# A nanobody against ribosomal protein S8

A proline in a surface loop is the landmark of this site on 30S ribosomal protein S8 from Halobacteriales. Its neighbours in the loop are nonpolar, while the helices nearby display acidic, basic and aromatic side chains. The binder is a nanobody of 117 residues.

Target sequence: MDDQAIKNEIVYAMVRKRITGGNKKQVTTIVGMPLPSHLEGRGKALIDDLVQDGVVERYGGGHRANVRLSSLDAGVAYLRANDGEVPFGFE

Starting binder: QWQLVESGGGLVQAGGSLRLSCTASGFTSDIGVVGWYRQTAGNEREWVASILRNGTTEYADSVKGRFTISRDNAKNTVYLQMNSLKPEDTAVYYCAAFDRRAGGPSWGQGTPVTVSS

Backbone model:
């Protein structure tokens, strides 16, 4: 499975739901929204890549950690830079 | 908001082919991953194949090289081309669409496939 495509699904969902600022969600919630169950483990691992890239920020540790986008603009820029779709109304 | 309808199932001889369709009605811009699953009596649904919005595909080992998933976003339709069918492929086949906004899958009603020896 294409890791970049999975990362794009996660960032798309976070942009679509405006998961930024004071709106933080658990990693498990974020990956479970757009992904089938057999891809959730891979999605959780790819959150680490998104944090390293700076598009996602992590709060707390382990599987109970919360995440958000650094900003909506960062999420949109990430999608454009990585050939992802941008949600309607966020361009 | 939107619903899934599967079609294309039926009775086919071993070694034959079928093409299943899964069509979404209504507004579907938030549908990302679509998957095909199958279920035999008394068992949990088994994942068969998935396709992401960009066309990237994944297959269960049991169907690799025989089944092909594809999508036509303009028609809101995902297909499963099933070739070299075996009796063990007999099942009810379901599609599931993963909503980027609401989360989790929405399921179709299923289309039965019977492969006779």
């Amino acid at each position: 499975m294409d890791d970049q495509a999975i990362k794009n699904e996660i960032v798309y969902a976070m942009v679509r739901k405006r998961i930024t600022g004071g709106n933080k969600k658990q990693v498990t919630t974020i990956v479970g929204m757009p992904l089938p169950s057999h891809l959730e483990g891979r999605g959780k691992a790819l959150i680490d890549d998104l944090v390293q890239d700076g598009v996602v920020e992590r709060y707390g540790g382990g599987h109970r950690a919360n995440v958000r986008l650094s900003s909506l603009d960062a999420g949109v820029a990430y999608l454009r830079a990585n050939d992802g779709e941008v949600p309607f109304g966020f361009e | 908001q939107w619903q899934l309808v599967e079609s294309g199932g039926g009775l086919v001889q071993a070694g034959g082919s079928l093409r299943l369709s899964c069509t979404a009605s209504g507004f579907t811009s938030d549908i990302g991953v679509v998957g095909w699953y199958r279920q035999t009596a008394g068992n949990e649904r088994e994942w068969v194949a998935s396709i992401l919005r960009n066309g990237t595909t994944e297959y269960a080992d049991s169907v690799k090289g025989r089944f092909t998933i594809s999508r036509d976003n303009a028609k809101n339709t995902v297909y499963l081309q099933m070739n070299s069918l075996k009796p063990e492929d007999t099942a009810v086949y379901y599609c599931a669409a993963f909503d980027r906004r609401a989360g989790g899958p929405s399921w179709g009603q299923g289309t039965p496939v019977t492969v006779s020896s």

Numbering runs sequentially along each chain and follows no antibody scheme. The proline is target P36, in a stretch from M33 to P36. Every structure here, like every gain or loss in binding, is a computational estimate and not a measurement. Each mutant is made from the working design, meaning the best design so far, and compared with it.

## The proline loop and its flanks

We begin with V33T in CDR1, where the binder's valine rests against target P36. If V33T is introduced, binding is predicted to weaken sharply. The mutant has no reliable modelled pose. Threonine has nearly the shape of valine, so the likely cost is a hydroxyl replacing a methyl beside the nonpolar proline ring.

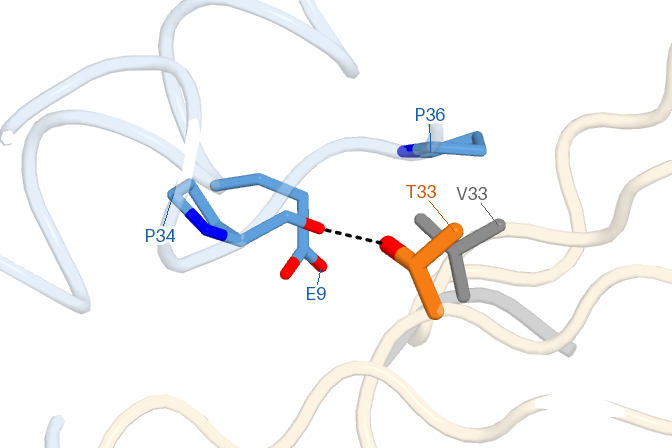
V33T is shown with the old side chain in gray, the new one in orange, and target E9, P34 and P36 in blue. Each close-up shows one of several predicted models, with close polar atoms joined by dashes; the text follows the consensus of the predictions, so the two can differ.

D30Y replaces a CDR1 aspartate that hydrogen-bonds to target Y12 and lies against target R16 in a salt bridge. Predicted binding with D30Y worsens. The new contacts are uncertain, but tyrosine is bulky and uncharged, and either property could be unwelcome here.

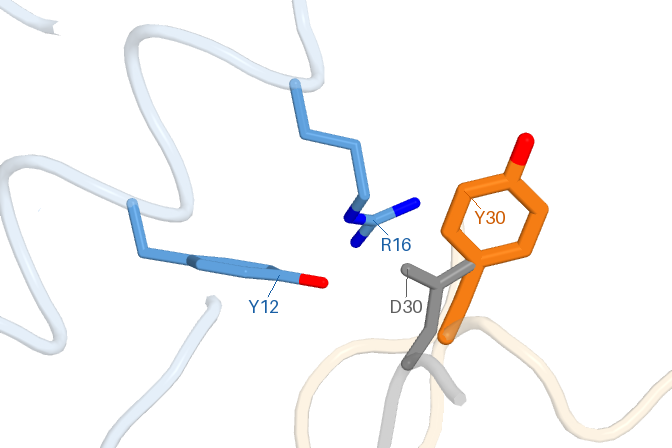
D30Y is shown beside target Y12 and R16.

The next mutant pairs E58L in CDR2 with R100Y in CDR3. Binder E58 touches target M1 and hydrogen-bonds to H38, while binder R100 forms salt bridges with target E9 and E85 and leans on Y12. The computed outcome is a loss of binding. No dependable pose emerges, and because two charged residues change together, neither edit can take the blame alone.

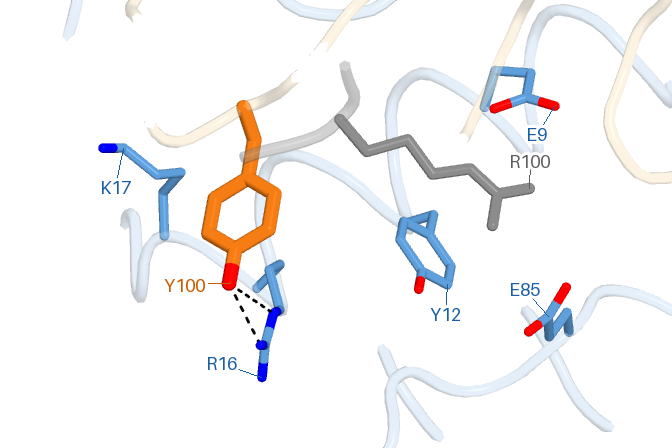
R100Y is shown among target E9, Y12, R16, K17 and E85.

F98V changes the CDR3 phenylalanine that covers target L35 and P36. In summary, F98V is a large predicted setback. The mutant cannot be placed with confidence. A short, branched side chain probably cannot reproduce the fit of a flat ring against this nonpolar loop.

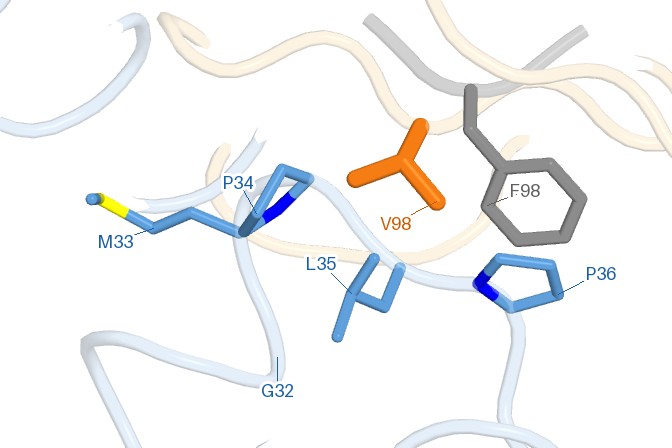
F98V is shown against target residues G32 through P36.

F98D puts an acid in place of that same ring on target L35 and P36. With F98D, the binder likely ranks far below the working design. Its pose is unresolved, though burying a carboxylate against nonpolar residues would plausibly strip away its water without supplying a partner.

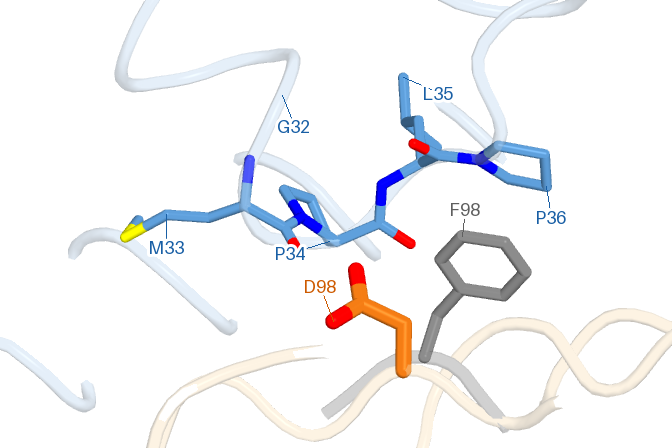
F98D is laid onto the working design's pose, beside target G32 through P36.

F98H offers target L35 and P36 a smaller, more polar ring than the phenylalanine they touch. If F98H is introduced, binding is expected to weaken. Again there is no trustworthy pose. The loss is milder than with valine or aspartate, perhaps because histidine keeps a flat face.

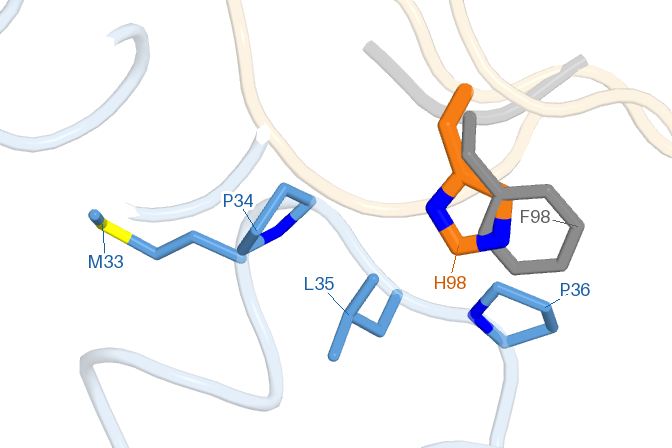
F98H is shown with target M33, P34, L35 and P36.

D30E and G32I come together in CDR1. Binder D30 engages target Y12 and R16, and binder G32 only grazes target E9. Modelled binding with this pair worsens greatly, and the geometry of the complex is uncertain. The longer acid may be misaligned, or isoleucine may crowd the glycine's space. This mutant cannot separate the two explanations.

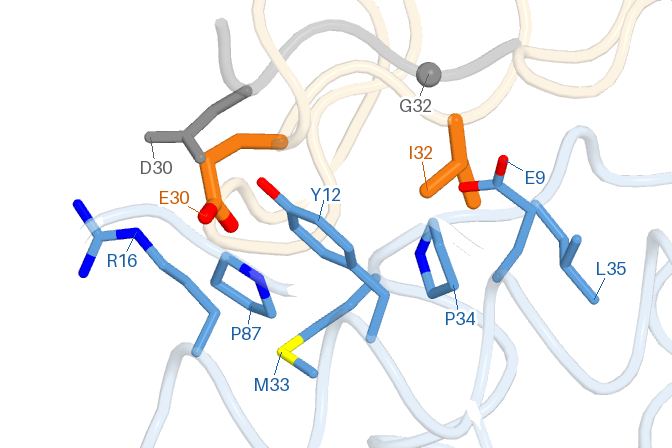
D30E and G32I are laid onto the working design's pose, near target residues including E9, Y12, R16 and P34.

F98G removes the side chain lying on target L35 and P36 altogether. The predicted outcome is a loss of binding, with no convincing pose. Lost packing is the likely reason. Yet glycine does less harm than valine or aspartate, so size alone cannot explain the series: an ill-fitting side chain may cost more than an empty space.

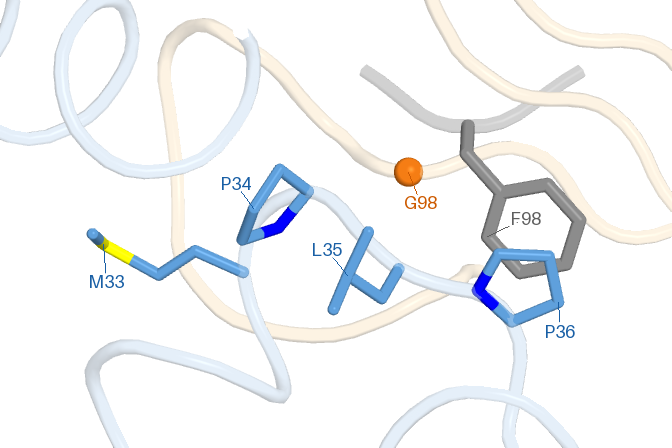
F98G is shown next to target M33 through P36.

G32F adds a large ring where the binder's glycine just brushes target E9. The prediction for G32F amounts to a severe setback. No bound arrangement can be trusted. Position 32 may lack room, or may need a backbone shape that favors glycine, and either reading also fits the mutant containing G32I.

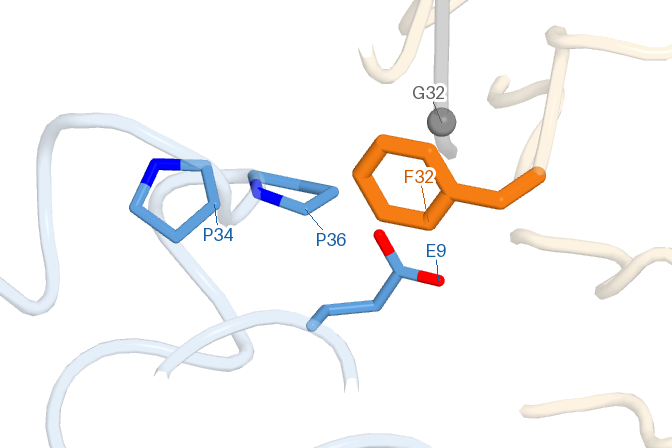
G32F is shown with target E9, P34 and P36.

## CDR2, CDR3 and the target helices

E58R reverses the charge of the binder residue that meets target M1 and hydrogen-bonds to H38. With E58R, the binder is predicted to rank far below the working design. Its contacts cannot be assigned. A long, positive side chain may be a poor match for a region that includes target H38, L39 and R42.

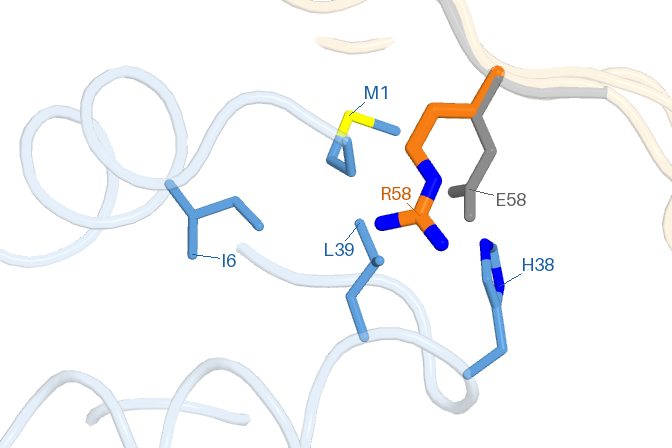
E58R is laid onto the working design's pose, with target M1, I6, H38 and L39.

R100G removes the binder arginine that pairs with target E9 and E85 and rests on Y12. If R100G is introduced, binding is predicted to improve greatly, and this mutant becomes the working design.

G100 itself only skims target K17 and M33, but binder V33 and L52 now reach target E9. Binder D30 loses its salt bridge to target R16 and sits near the like-charged E85. Binder R53 loses its bridge to target E85, and binder T56 leaves target D2. The arginine may have obstructed a better overall fit, a reminder that a residue can form salt bridges and still be a net cost.

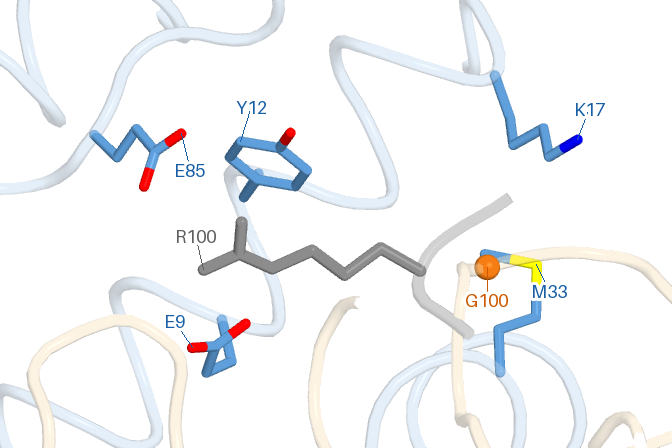
R100G is shown among target E9, Y12, K17, M33 and E85.

R53I edits a CDR2 arginine that now lies against target E9 and Y12, near the like-charged R16. It holds E9 through both a salt bridge and a backbone hydrogen bond. Computed binding with R53I worsens sharply, leaving no reliable pose. Isoleucine would relieve any repulsion from R16, but losing the reach and charge that suit E9 probably matters more.

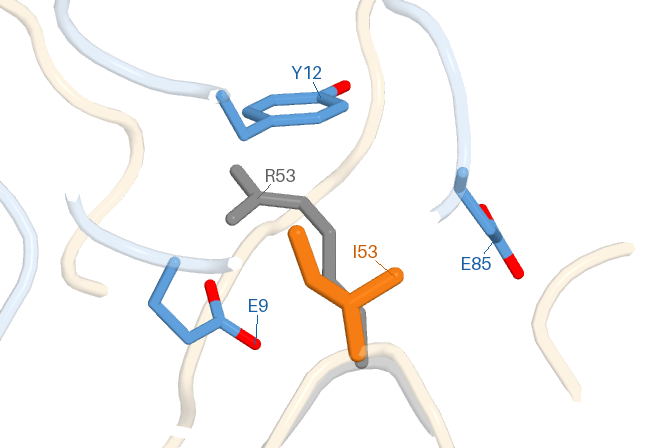
R53I is shown with target E9, Y12 and E85.

S50R enlarges a CDR2 serine that lightly touches target P36 and H38. The expected outcome is a large loss of binding. The complex is poorly defined, and the simplest inference is that arginine has too little room between the two proteins.

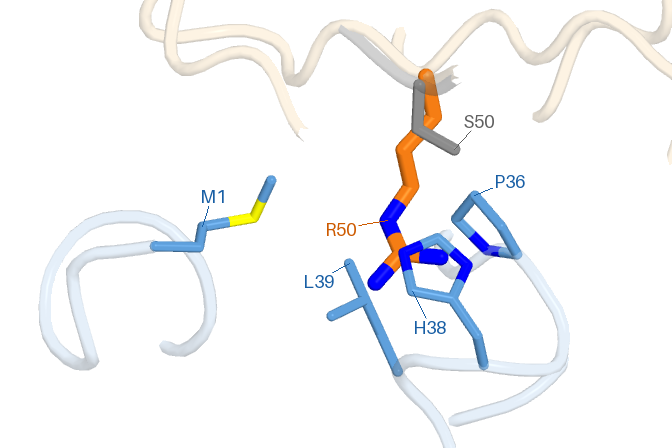
S50R is laid onto the working design's pose, near target M1, P36, H38 and L39.

D99G replaces a CDR3 aspartate that has a backbone hydrogen bond with target R16. In summary, D99G is a predicted improvement, and it joins R100G in the working design. G99 makes a hydrogen bond to target M33, main chain to main chain. Binder D30 again lies against target R16 in a salt bridge, and binder R53 touches target E85. Glycine's flexibility may let CDR3 settle against the target backbone.

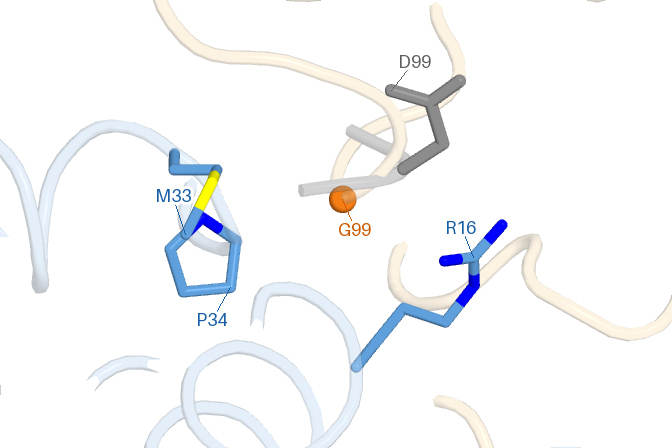
D99G is shown beside target R16, M33 and P34.

R53E reverses the charge of the binder arginine that bonds to target E9 and also contacts Y12 and E85. With R53E, the binder likely ranks far below the working design. No credible pose results, but an acid facing E9 and E85 would presumably be repelled. As with isoleucine, the salt bridge to E9 is no longer possible.

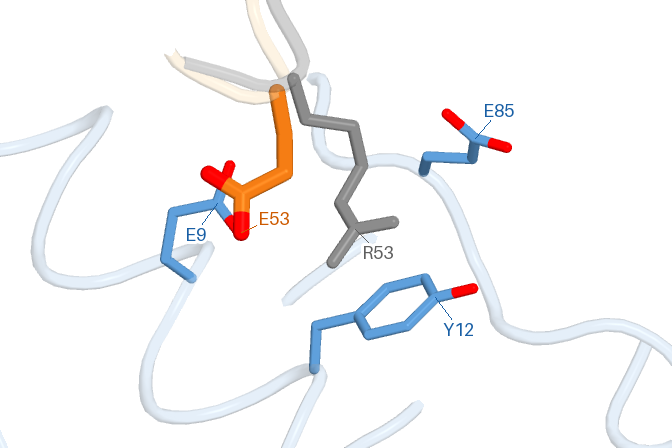
R53E is laid onto the working design's pose, with target E9, Y12 and E85.

## The CDR1 edge and the patch around target H38

S29W places tryptophan where a CDR1 serine makes glancing contact with target Y12, E85 and F88. If S29W is introduced, binding is predicted to weaken. W29 does settle against target F88, but binder G99 loses its hydrogen bond to target M33. Packing is also lost between binder D30 and target R16, and between binder R53 and target E85. The added contact at the edge seems to disturb the fit elsewhere.

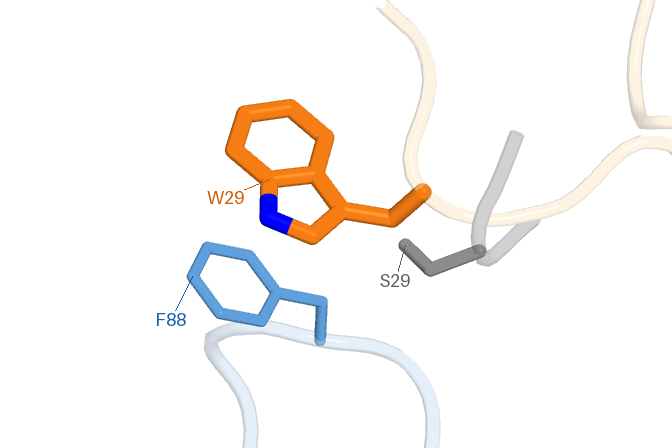
S29W is shown with target F88.

E58F and G100D are made together. Binder E58 still touches target M1 and hydrogen-bonds to H38, and binder G100 has a backbone hydrogen bond with target K17. Predicted binding with the pair improves, and both edits enter the working design.

F58 nestles against target D2, H38 and L39, while binder W47 and S50 gain hydrogen bonds to H38. D100 keeps the bond to K17 and adds a salt bridge to target R16. Meanwhile binder D30 lets go of R16, and binder L52 leaves target M1. Both the ring's packing and the new charge pair are plausible contributors, but this mutant does not separate them.

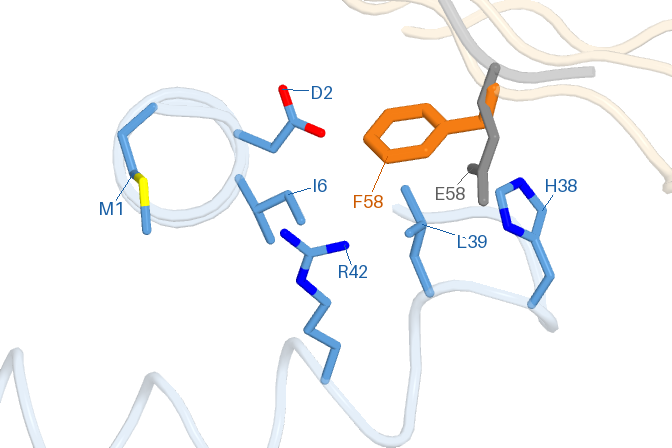
E58F is shown among target M1, D2, I6, H38, L39 and R42.

F58L exchanges the ring on target D2, H38 and L39 for a smaller, branched hydrophobe. The modelled outcome is a large loss of binding. L58 touches target M1 and L39 but no longer covers D2 or H38. Binder D30 recovers target R16 and moves away from E85, and binder T56 hydrogen-bonds to target D2, yet these changes do not compensate. The patch appears to prefer an aromatic face to hydrophobicity alone.

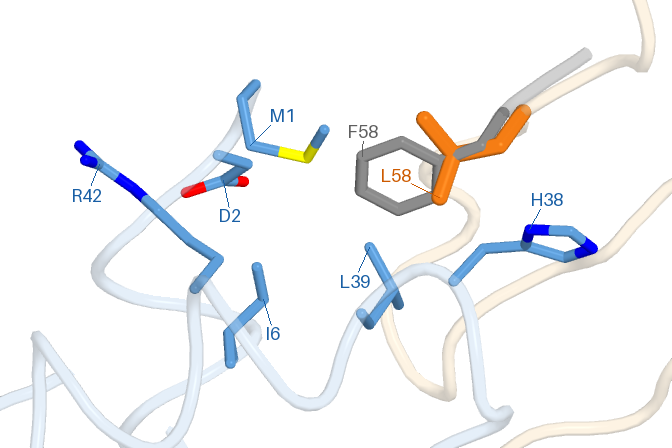
F58L is shown with target M1, D2, I6, H38, L39 and R42.

F58N substitutes a small amide for the same ring on target D2, H38 and L39. The prediction for F58N comes to a setback. N58 scarcely reaches H38 and L39, and binder W47 loses its hydrogen bond to H38. Binder D30 and T56 change contacts as they do with leucine. Loss of the ring is again the likely cause, though the contacts do not explain why asparagine fares better than leucine.

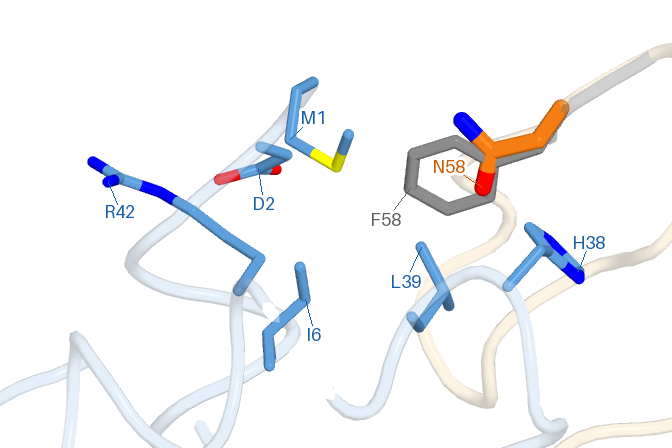
F58N is shown beside target M1, D2, I6, H38, L39 and R42.

## The interface as a whole

The best design of the series differs from the start by E58F, D99G and R100D, the last by way of glycine. It is predicted to bind far better than the starting binder, and its interface is modelled with confidence.

Final binder: QWQLVESGGGLVQAGGSLRLSCTASGFTSDIGVVGWYRQTAGNEREWVASILRNGTTFYADSVKGRFTISRDNAKNTVYLQMNSLKPEDTAVYYCAAFGDRAGGPSWGQGTPVTVSS

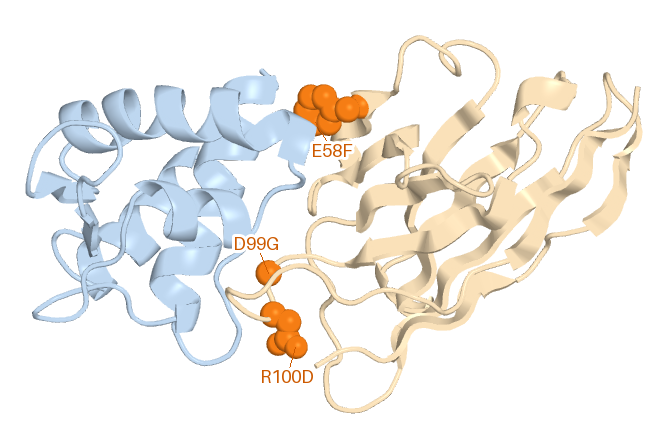
The final complex is shown with the target in pale blue, the binder in pale orange, and side chains that differ from the start as orange spheres.

The predictions favor two phenylalanines on the binder: F98 over target P34, L35 and P36, and F58 against target D2, H38 and L39. Around them, a nonpolar V33 meets target P36 and E9, while binder W47 and a small S50 hydrogen-bond to target H38.

On the charged side, they favor arginine at binder position 53 to pair with target E9. Glycine suits position 99, where the backbone bonds to target M33. Position 100 does much better with glycine than with arginine, and it accommodates an aspartate facing target R16, although that edit's own contribution is not isolated.

The predictions argue against replacing either phenylalanine with a smaller or polar residue, adding a hydroxyl at binder position 33, removing the positive charge at 53, or placing arginine at 58. They also disfavor bulky side chains at 29, 30, 32 and 50, even where, as at 29, the larger residue makes a new contact of its own.